Side-chain changes in a minibinder against UPF0201 protein BRM9_1385

The target is UPF0201 protein BRM9_1385 from Methanobacteriaceae, modelled with this sequence: MNCKVVARATVNPTEDLDKIIETLSNVFNYADIVIGENSVTVTGDTSCLVPFKEFLEKRKIRETARKMIIKGWSEESKVITLKLSKQAAFAGMVNLVEDDLSPLGEIEVQISTENVEKFASWLCGQDKK

The starting design is a minibinder of 64 residues: GPRVYYLYVRDKKGNVYTAEIIEEEDEAVAFLYDEEGRRRPVRFRSEPALLRLTMRKKFEELPQ

Predicted complex (target, then binder):
Amino acid sequence: MNCKVVARATVNPTEDLDKIIETLSNVFNYADIVIGENSVTVTGDTSCLVPFKEFLEKRKIRETARKMIIKGWSEESKVITLKLSKQAAFAGMVNLVEDDLSPLGEIEVQISTENVEKFASWLCGQDKK
Amino acid sequence: GPRVYYLYVRDKKGNVYTAEIIEEEDEAVAFLYDEEGRRRPVRFRSEPALLRLTMRKKFEELPQ
């Protein structure tokens, strides 16, 4: 399974930059990190999602994640757009959210893949139906 | 040409690295090498001043 992952978290004036970096490091095994004054962006390939995948397995939230992946899929761009709670990620947890619930923002994740069904099966397990 | 320099650093978990810092006018890049000389598979990129600040927050600089 091959994909490209880009995840971006905003850094607000009241937030600690190194804690935002730690937050992204808890969830993503990235190969590149671009540190800016107002945001941090990490990128990687399929291995970037290994901690994410392990969390989904351990917490038994695979079906919810599958639904969110399909909902976030754009056939036109070949990109899945997801959001993760920044607060949950700092605690080492994966919490998929539909909208920005925190006034400080969330983590936006973009995953480029040629085949969303194969990607969803890899990340979330086989569809039982 | 870029300015290249090295720092001997320890992270918060006690691991020791040689940090290779490559600075140009508008961008700096850092790589970390372990004590066996292997490069960690993560590239850090930032504006030079911000990279220097980030490195000081994440690492303790060790005597040479």

The site centres on a target strand running from Ala31 to Ile35, flanked by the loop residues Tyr30, Gly36 and Glu37, with the helical residues Leu17, Asp18 and Ile21 nearby. All structures and binding outcomes described here come from computation, not measurement.

In the starting design, the binder's fourth strand pairs with the target strand through backbone hydrogen bonds from Arg43 and Arg45, whose side chains form salt bridges with target Asp32. Binder Phe44 rests on target Ile33, and the binder's helix brings Leu50 against target Ile35 and Gly36. Each round mutates the incumbent, meaning the best design so far, and the variant is judged against it.

Round 1. V42Q is predicted to weaken binding. Val42 lies in the binder loop just before the pairing strand and leans on target Tyr30. The model cannot place the glutamine variant reliably, so its contacts are unknown, though a flexible polar side chain may be a poorer partner for the aromatic ring.

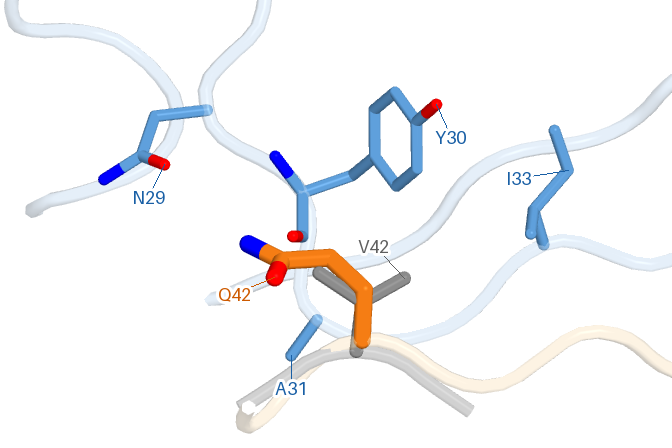
V42Q overlaid on the earlier design's pose, with the old side chain in gray, the new one in orange, and target Asn29, Tyr30, Ala31 and Ile33 in blue. Here and below, any dashes link polar atoms that lie close in one sampled model; only those that persist from model to model count as bonds in the text.

Round 2. R43N+R45H is disfavored by the calculation. Both binder arginines pair with the target strand and offer positive charge to target Asp32. No dependable complex emerges for the variant. Losing that charge is a plausible cause, since asparagine is neutral and histidine mostly so, but the effects of the two mutations cannot be separated.

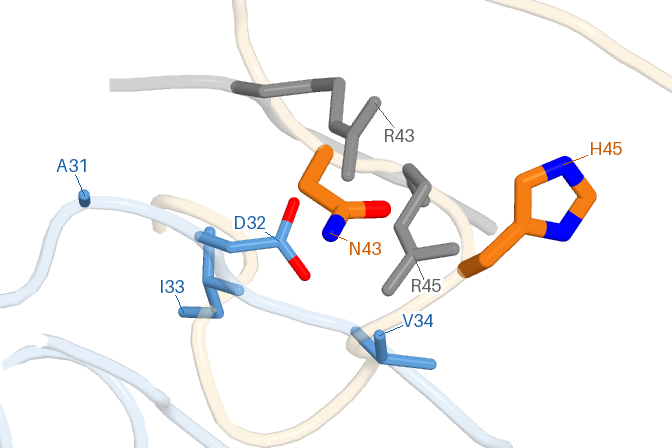
R43N+R45H overlaid on the earlier pose, beside target Ala31, Asp32, Ile33 and Val34.

Round 3. With P41I, the design is less likely to bind, by the model. Binder Pro41, in a loop, only grazes target Tyr30 and Ala31, and the variant's placement is uncertain. These contacts do not explain the result; proline may help shape the approach to the pairing strand.

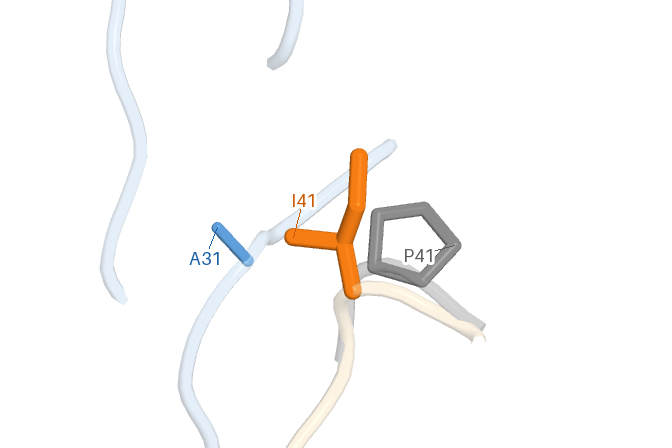
P41I superimposed on the earlier pose, near target Ala31.

Round 4. K57H is computed to be unfavorable, and the starting design remains the incumbent. Lys57, on the binder helix, forms a salt bridge with target Asp16. A shorter, largely uncharged histidine would probably give this up, although the model finds no trustworthy arrangement in which to check.

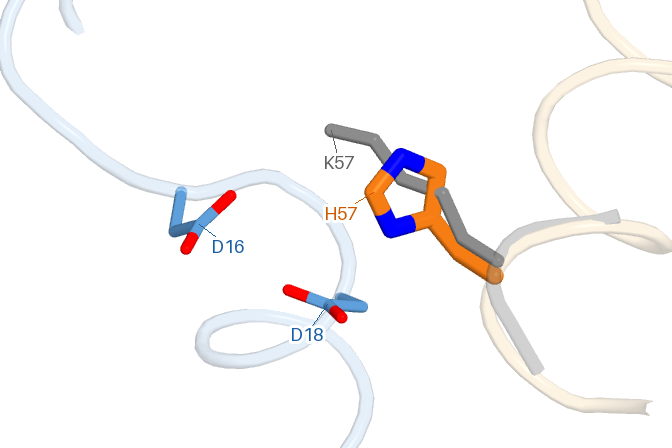
K57H superimposed on the earlier pose, with target Asp16 and Asp18.

Round 5. With F44Y, predicted binding is stronger, and the variant becomes the incumbent. This residue on the binder's pairing strand lies against target Ile33 both before and after the mutation. Tyrosine preserves the aromatic ring that suits this nonpolar neighbour and adds a hydroxyl, but no new contact accounts for the gain.

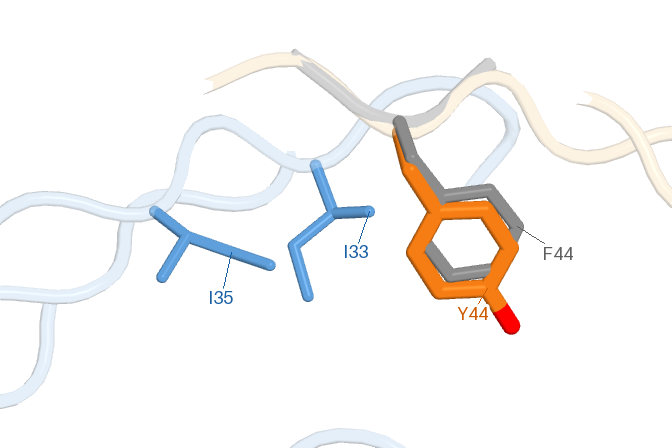
F44Y with target Ile33 and Ile35.

Round 6. V42P+S46G is favored by the calculation, and both mutations are carried forward. In the binder loop, Pro42 keeps valine's contact with target Tyr30 and also reaches Ile33. On the binder strand, Gly46 gives up serine's packing and its hydrogen bond to the backbone of target Ile35, while binder Thr54 now settles against that isoleucine. Better nonpolar packing may outweigh the lost bond, but this round alone cannot assign the credit.

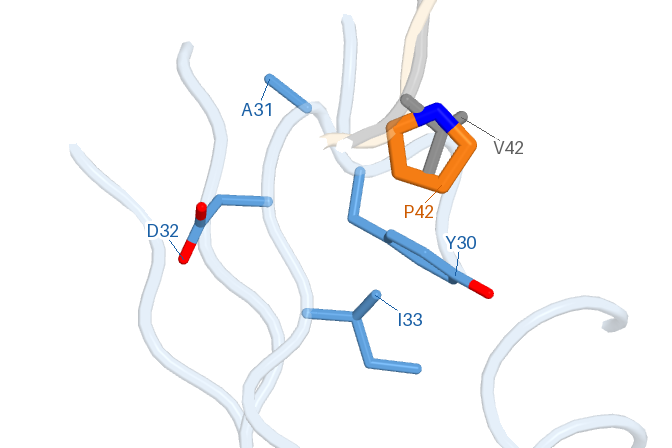
V42P with target Tyr30, Ala31, Asp32 and Ile33.

Round 7. K58H is predicted to strengthen binding and joins the incumbent. Lys58 on the binder helix rests against target Ile21. Histidine retains that contact and adds a hydrogen bond to target Asp18. Its ring offers both a flat face and a hydrogen bond donor, which seems to suit a spot where nonpolar and acidic residues adjoin.

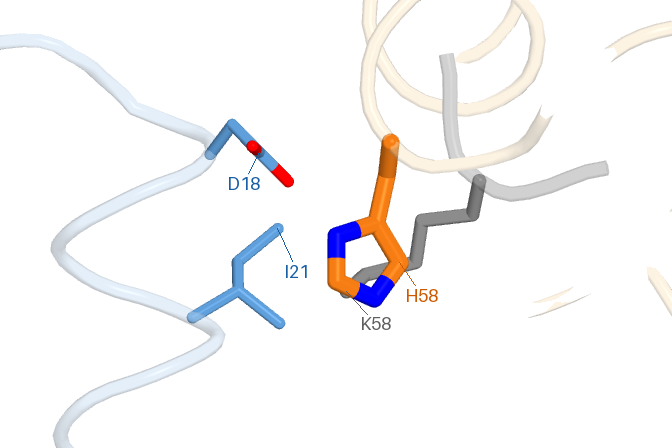
K58H with target Asp18 and Ile21.

Round 8. L53R makes the design more likely to bind, by the model, and is kept. Leu53 on the binder helix has no consistent contact with the target, whereas arginine forms a salt bridge with target Asp18. The bridges from binder Lys12 to Asp18 and from binder Lys57 to target Asp16 disappear, which suggests that the new arrangement is worth more than the one it displaces.

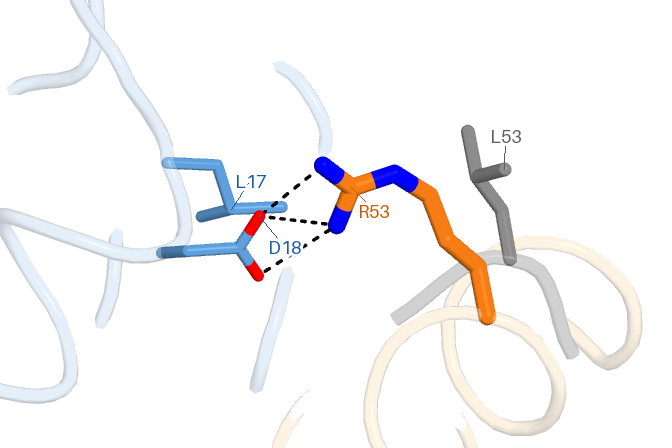
L53R with target Leu17 and Asp18.

Round 9. With P42R, predicted binding is weaker. Binder Arg42 still touches target Tyr30 and hydrogen bonds to its backbone, but lacks proline's contact with target Ile33. Binder Lys12 and His58 gain contact with target Glu22, while binder Arg53 loses its bridge to target Asp18. The additions apparently fail to repay the losses.

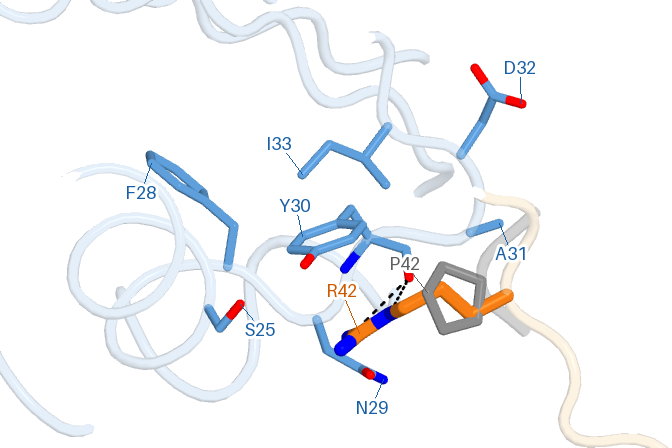
P42R with target Ser25 and the stretch from Phe28 to Ile33.

Round 10. The calculation disfavors R53Q. Glutamine at this binder helix position makes no lasting contact in place of arginine's salt bridge to target Asp18, and the bridge from binder Arg45 to target Asp32 also goes. Polarity alone appears insufficient without arginine's reach and charge.

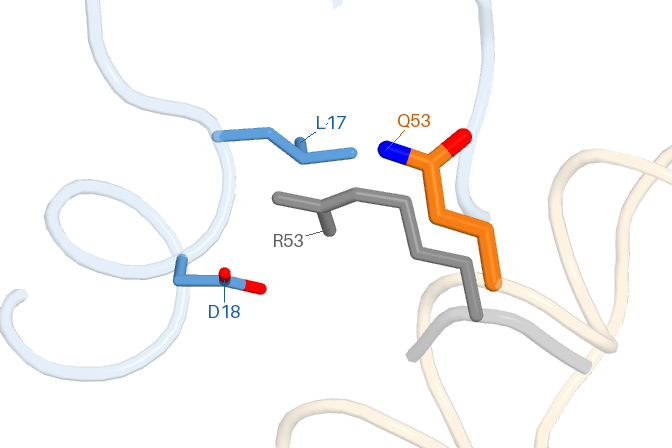
R53Q with target Leu17 and Asp18.

Round 11. K57W is predicted to weaken binding. In the incumbent, binder Lys57 lies against target Asp18, and tryptophan does the same. Next door on the helix, however, His58 loses both its hydrogen bond and its packing with Asp18. The bulky ring may disturb its neighbour, and, like histidine in round 4, it removes a positive charge near acidic target residues.

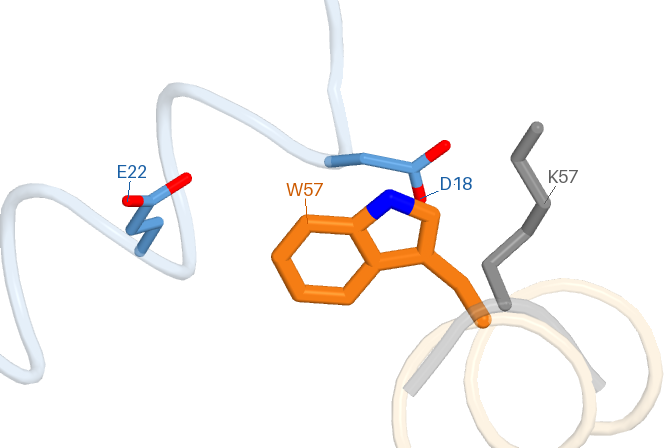
K57W with target Asp18 and Glu22.

Round 12. L50A is computed to be strongly unfavorable. In the incumbent, Leu50 on the binder helix nestles against target Leu17, Gly36 and Glu37. Alanine merely brushes target Ile35, and the bridge from binder Arg45 to target Asp32 is lost. A methyl group is probably too small to fill the space that leucine occupies.

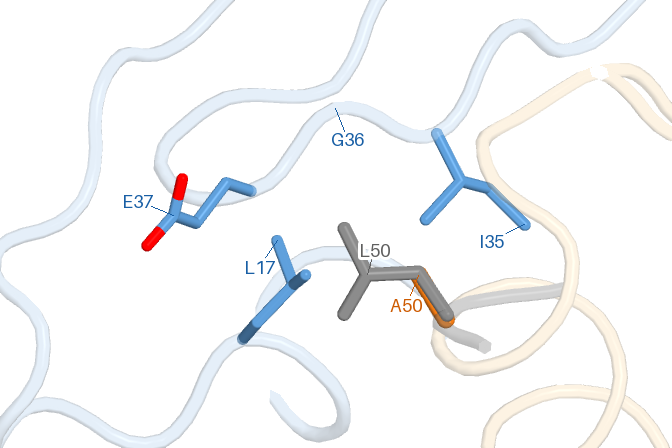
L50A with target Leu17, Ile35, Gly36 and Glu37.

Round 13. With L50W, predicted binding is much weaker. Of leucine's target partners, tryptophan keeps only Glu37, and binder Arg45 and Arg53 lose their bridges to target Asp32 and Asp18, respectively. Read alongside the alanine variant, this suggests a space of limited size, where excess bulk shifts the binder and disrupts contacts farther away.

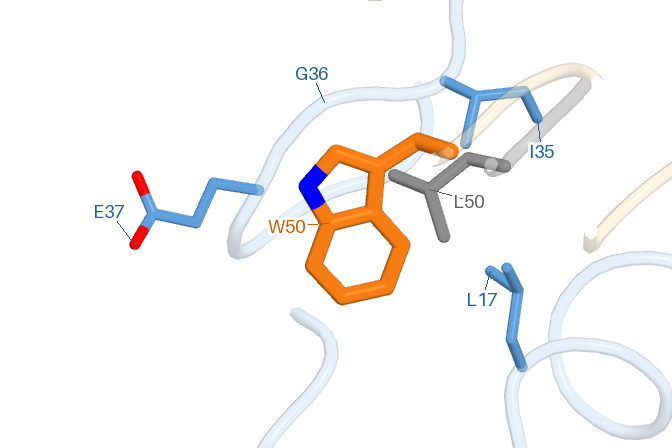
L50W with target Leu17, Ile35, Gly36 and Glu37.

Round 14. R53Y leaves the design far less likely to bind, by the model. Tyrosine on the binder helix replaces the salt bridge to target Asp18 with a hydrogen bond, and binder His58 loses its own hydrogen bond to that aspartate. Leucine, glutamine and tyrosine all trail arginine here, consistent with a preference for positive charge.

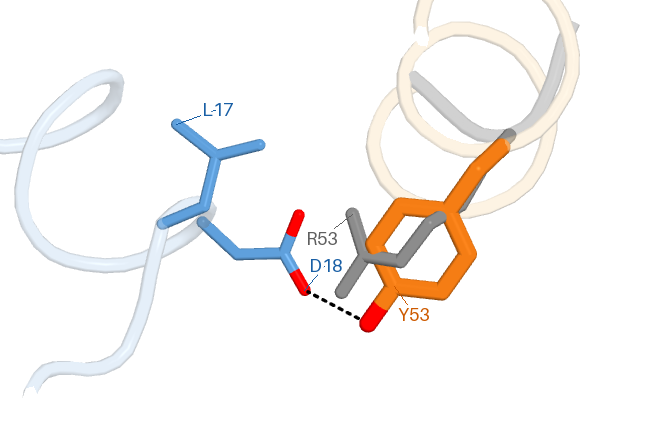
R53Y with target Leu17 and Asp18.

Round 15. L51F is heavily disfavored by the calculation. Leu51 on the binder helix makes only glancing contact with target Ile35, and phenylalanine makes none that persists. So small a change at the interface does not explain so large a penalty. The ring might instead upset packing within the binder.

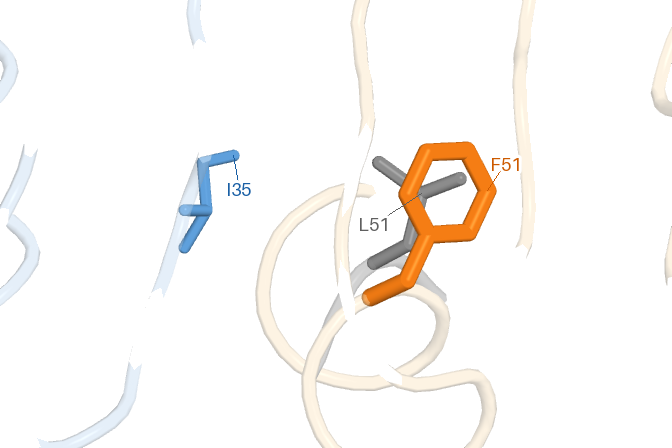
L51F with target Ile35.

Round 16. P42T is predicted to weaken binding greatly. Like arginine at this loop position, threonine touches target Tyr30 and hydrogen bonds to its backbone but misses target Ile33. Target Asp18 also loses its salt bridge with binder Arg53 and its packing with binder Lys57. A change in this loop may therefore alter how the helix sits.

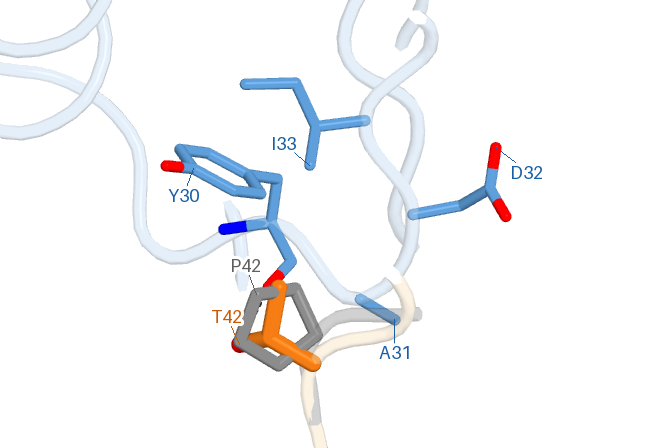
P42T with target Tyr30, Ala31, Asp32 and Ile33.

Round 17. P42V is computed to be unfavorable. Valine contacts target Tyr30 but not Ile33. Binder Lys12 and Lys57 recover their bridges to target Asp18 and Asp16, and Lys12 touches target Glu22, while Asp18 loses its bridge with binder Arg53 and its packing with Lys57. Because Gly46 stays in place, this reversion isolates position 42 and shows that the model prefers proline in its own right.

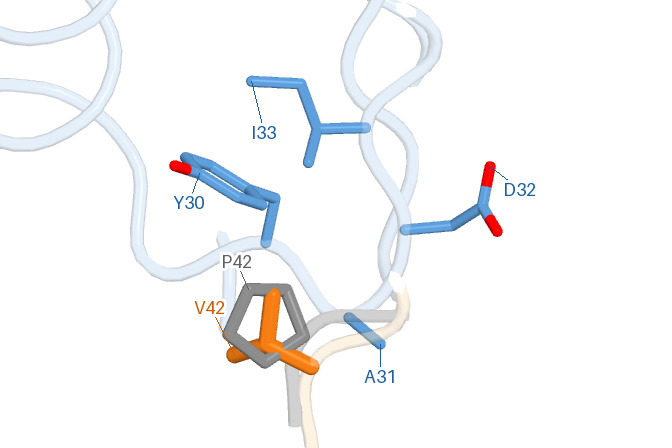
P42V with target Tyr30, Ala31, Asp32 and Ile33.

Round 18. With T54W, predicted binding is far weaker. On the binder helix, tryptophan keeps threonine's contact with target Ile35, reaches target Ile21 and hydrogen bonds to target Asp18. Binder Lys57 gains a bridge to Asp18, but binder Arg53 loses its own, and binder His58 parts from Ile21. The large ring seems to win its contacts at the expense of better-placed neighbours.

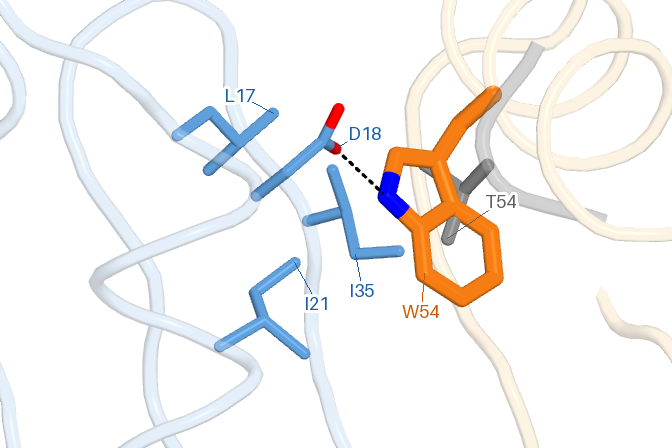
T54W with target Leu17, Asp18, Ile21 and Ile35.

The best design overall is the incumbent from round 8, which carries F44Y+V42P+S46G+K58H+L53R. Its predicted binding is much stronger than that of the starting design, and its interface is modelled with confidence.

Its sequence is: GPRVYYLYVRDKKGNVYTAEIIEEEDEAVAFLYDEEGRRRPPRYRGEPALLRRTMRKHFEELPQ

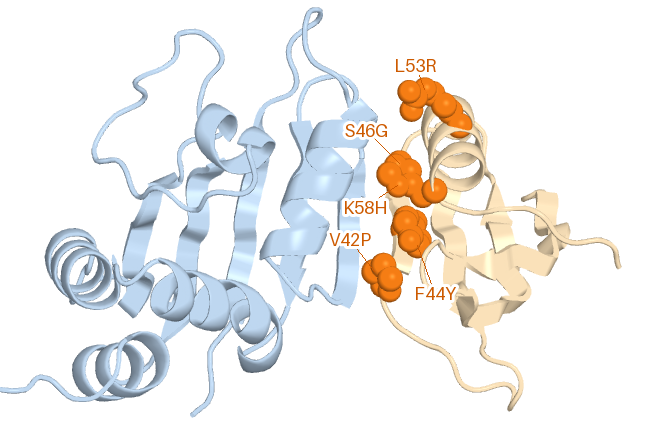
The final complex, with the target in pale blue, the binder in pale orange, and side chains that differ from the start as orange spheres.

Against this target, the predictions favor a binder that pairs a strand with target residues Ala31 to Ile35 and lays a helix beside it. On the binder strand, they favor keeping Arg43 and Arg45, tested only together, opposite target Asp32, and they prefer tyrosine to phenylalanine at position 44, against target Ile33. In the preceding loop, proline is preferred at both 41 and 42, with Pro42 spanning target Tyr30 and Ile33. The separate contribution of binder Gly46 is unknown.

On the binder helix, the predictions favor a medium-sized nonpolar leucine at 50, fitted against target Leu17, Gly36 and Glu37, and a compact threonine at 54, against target Ile35. Around target Asp18, they favor arginine at 53 for a salt bridge, lysine at 57, and histidine at 58, which supplies a hydrogen bond while resting on target Ile21.

The calculations disfavor shrinking binder position 50, placing large aromatic rings at 50, 51, 53, 54 or 57, removing the charge at 53 or 57, and trading Pro42 for a polar side chain. They also argue against judging a mutation by its own new contacts, since several variants gain a hydrogen bond, lose interactions elsewhere, and are predicted to bind more weakly.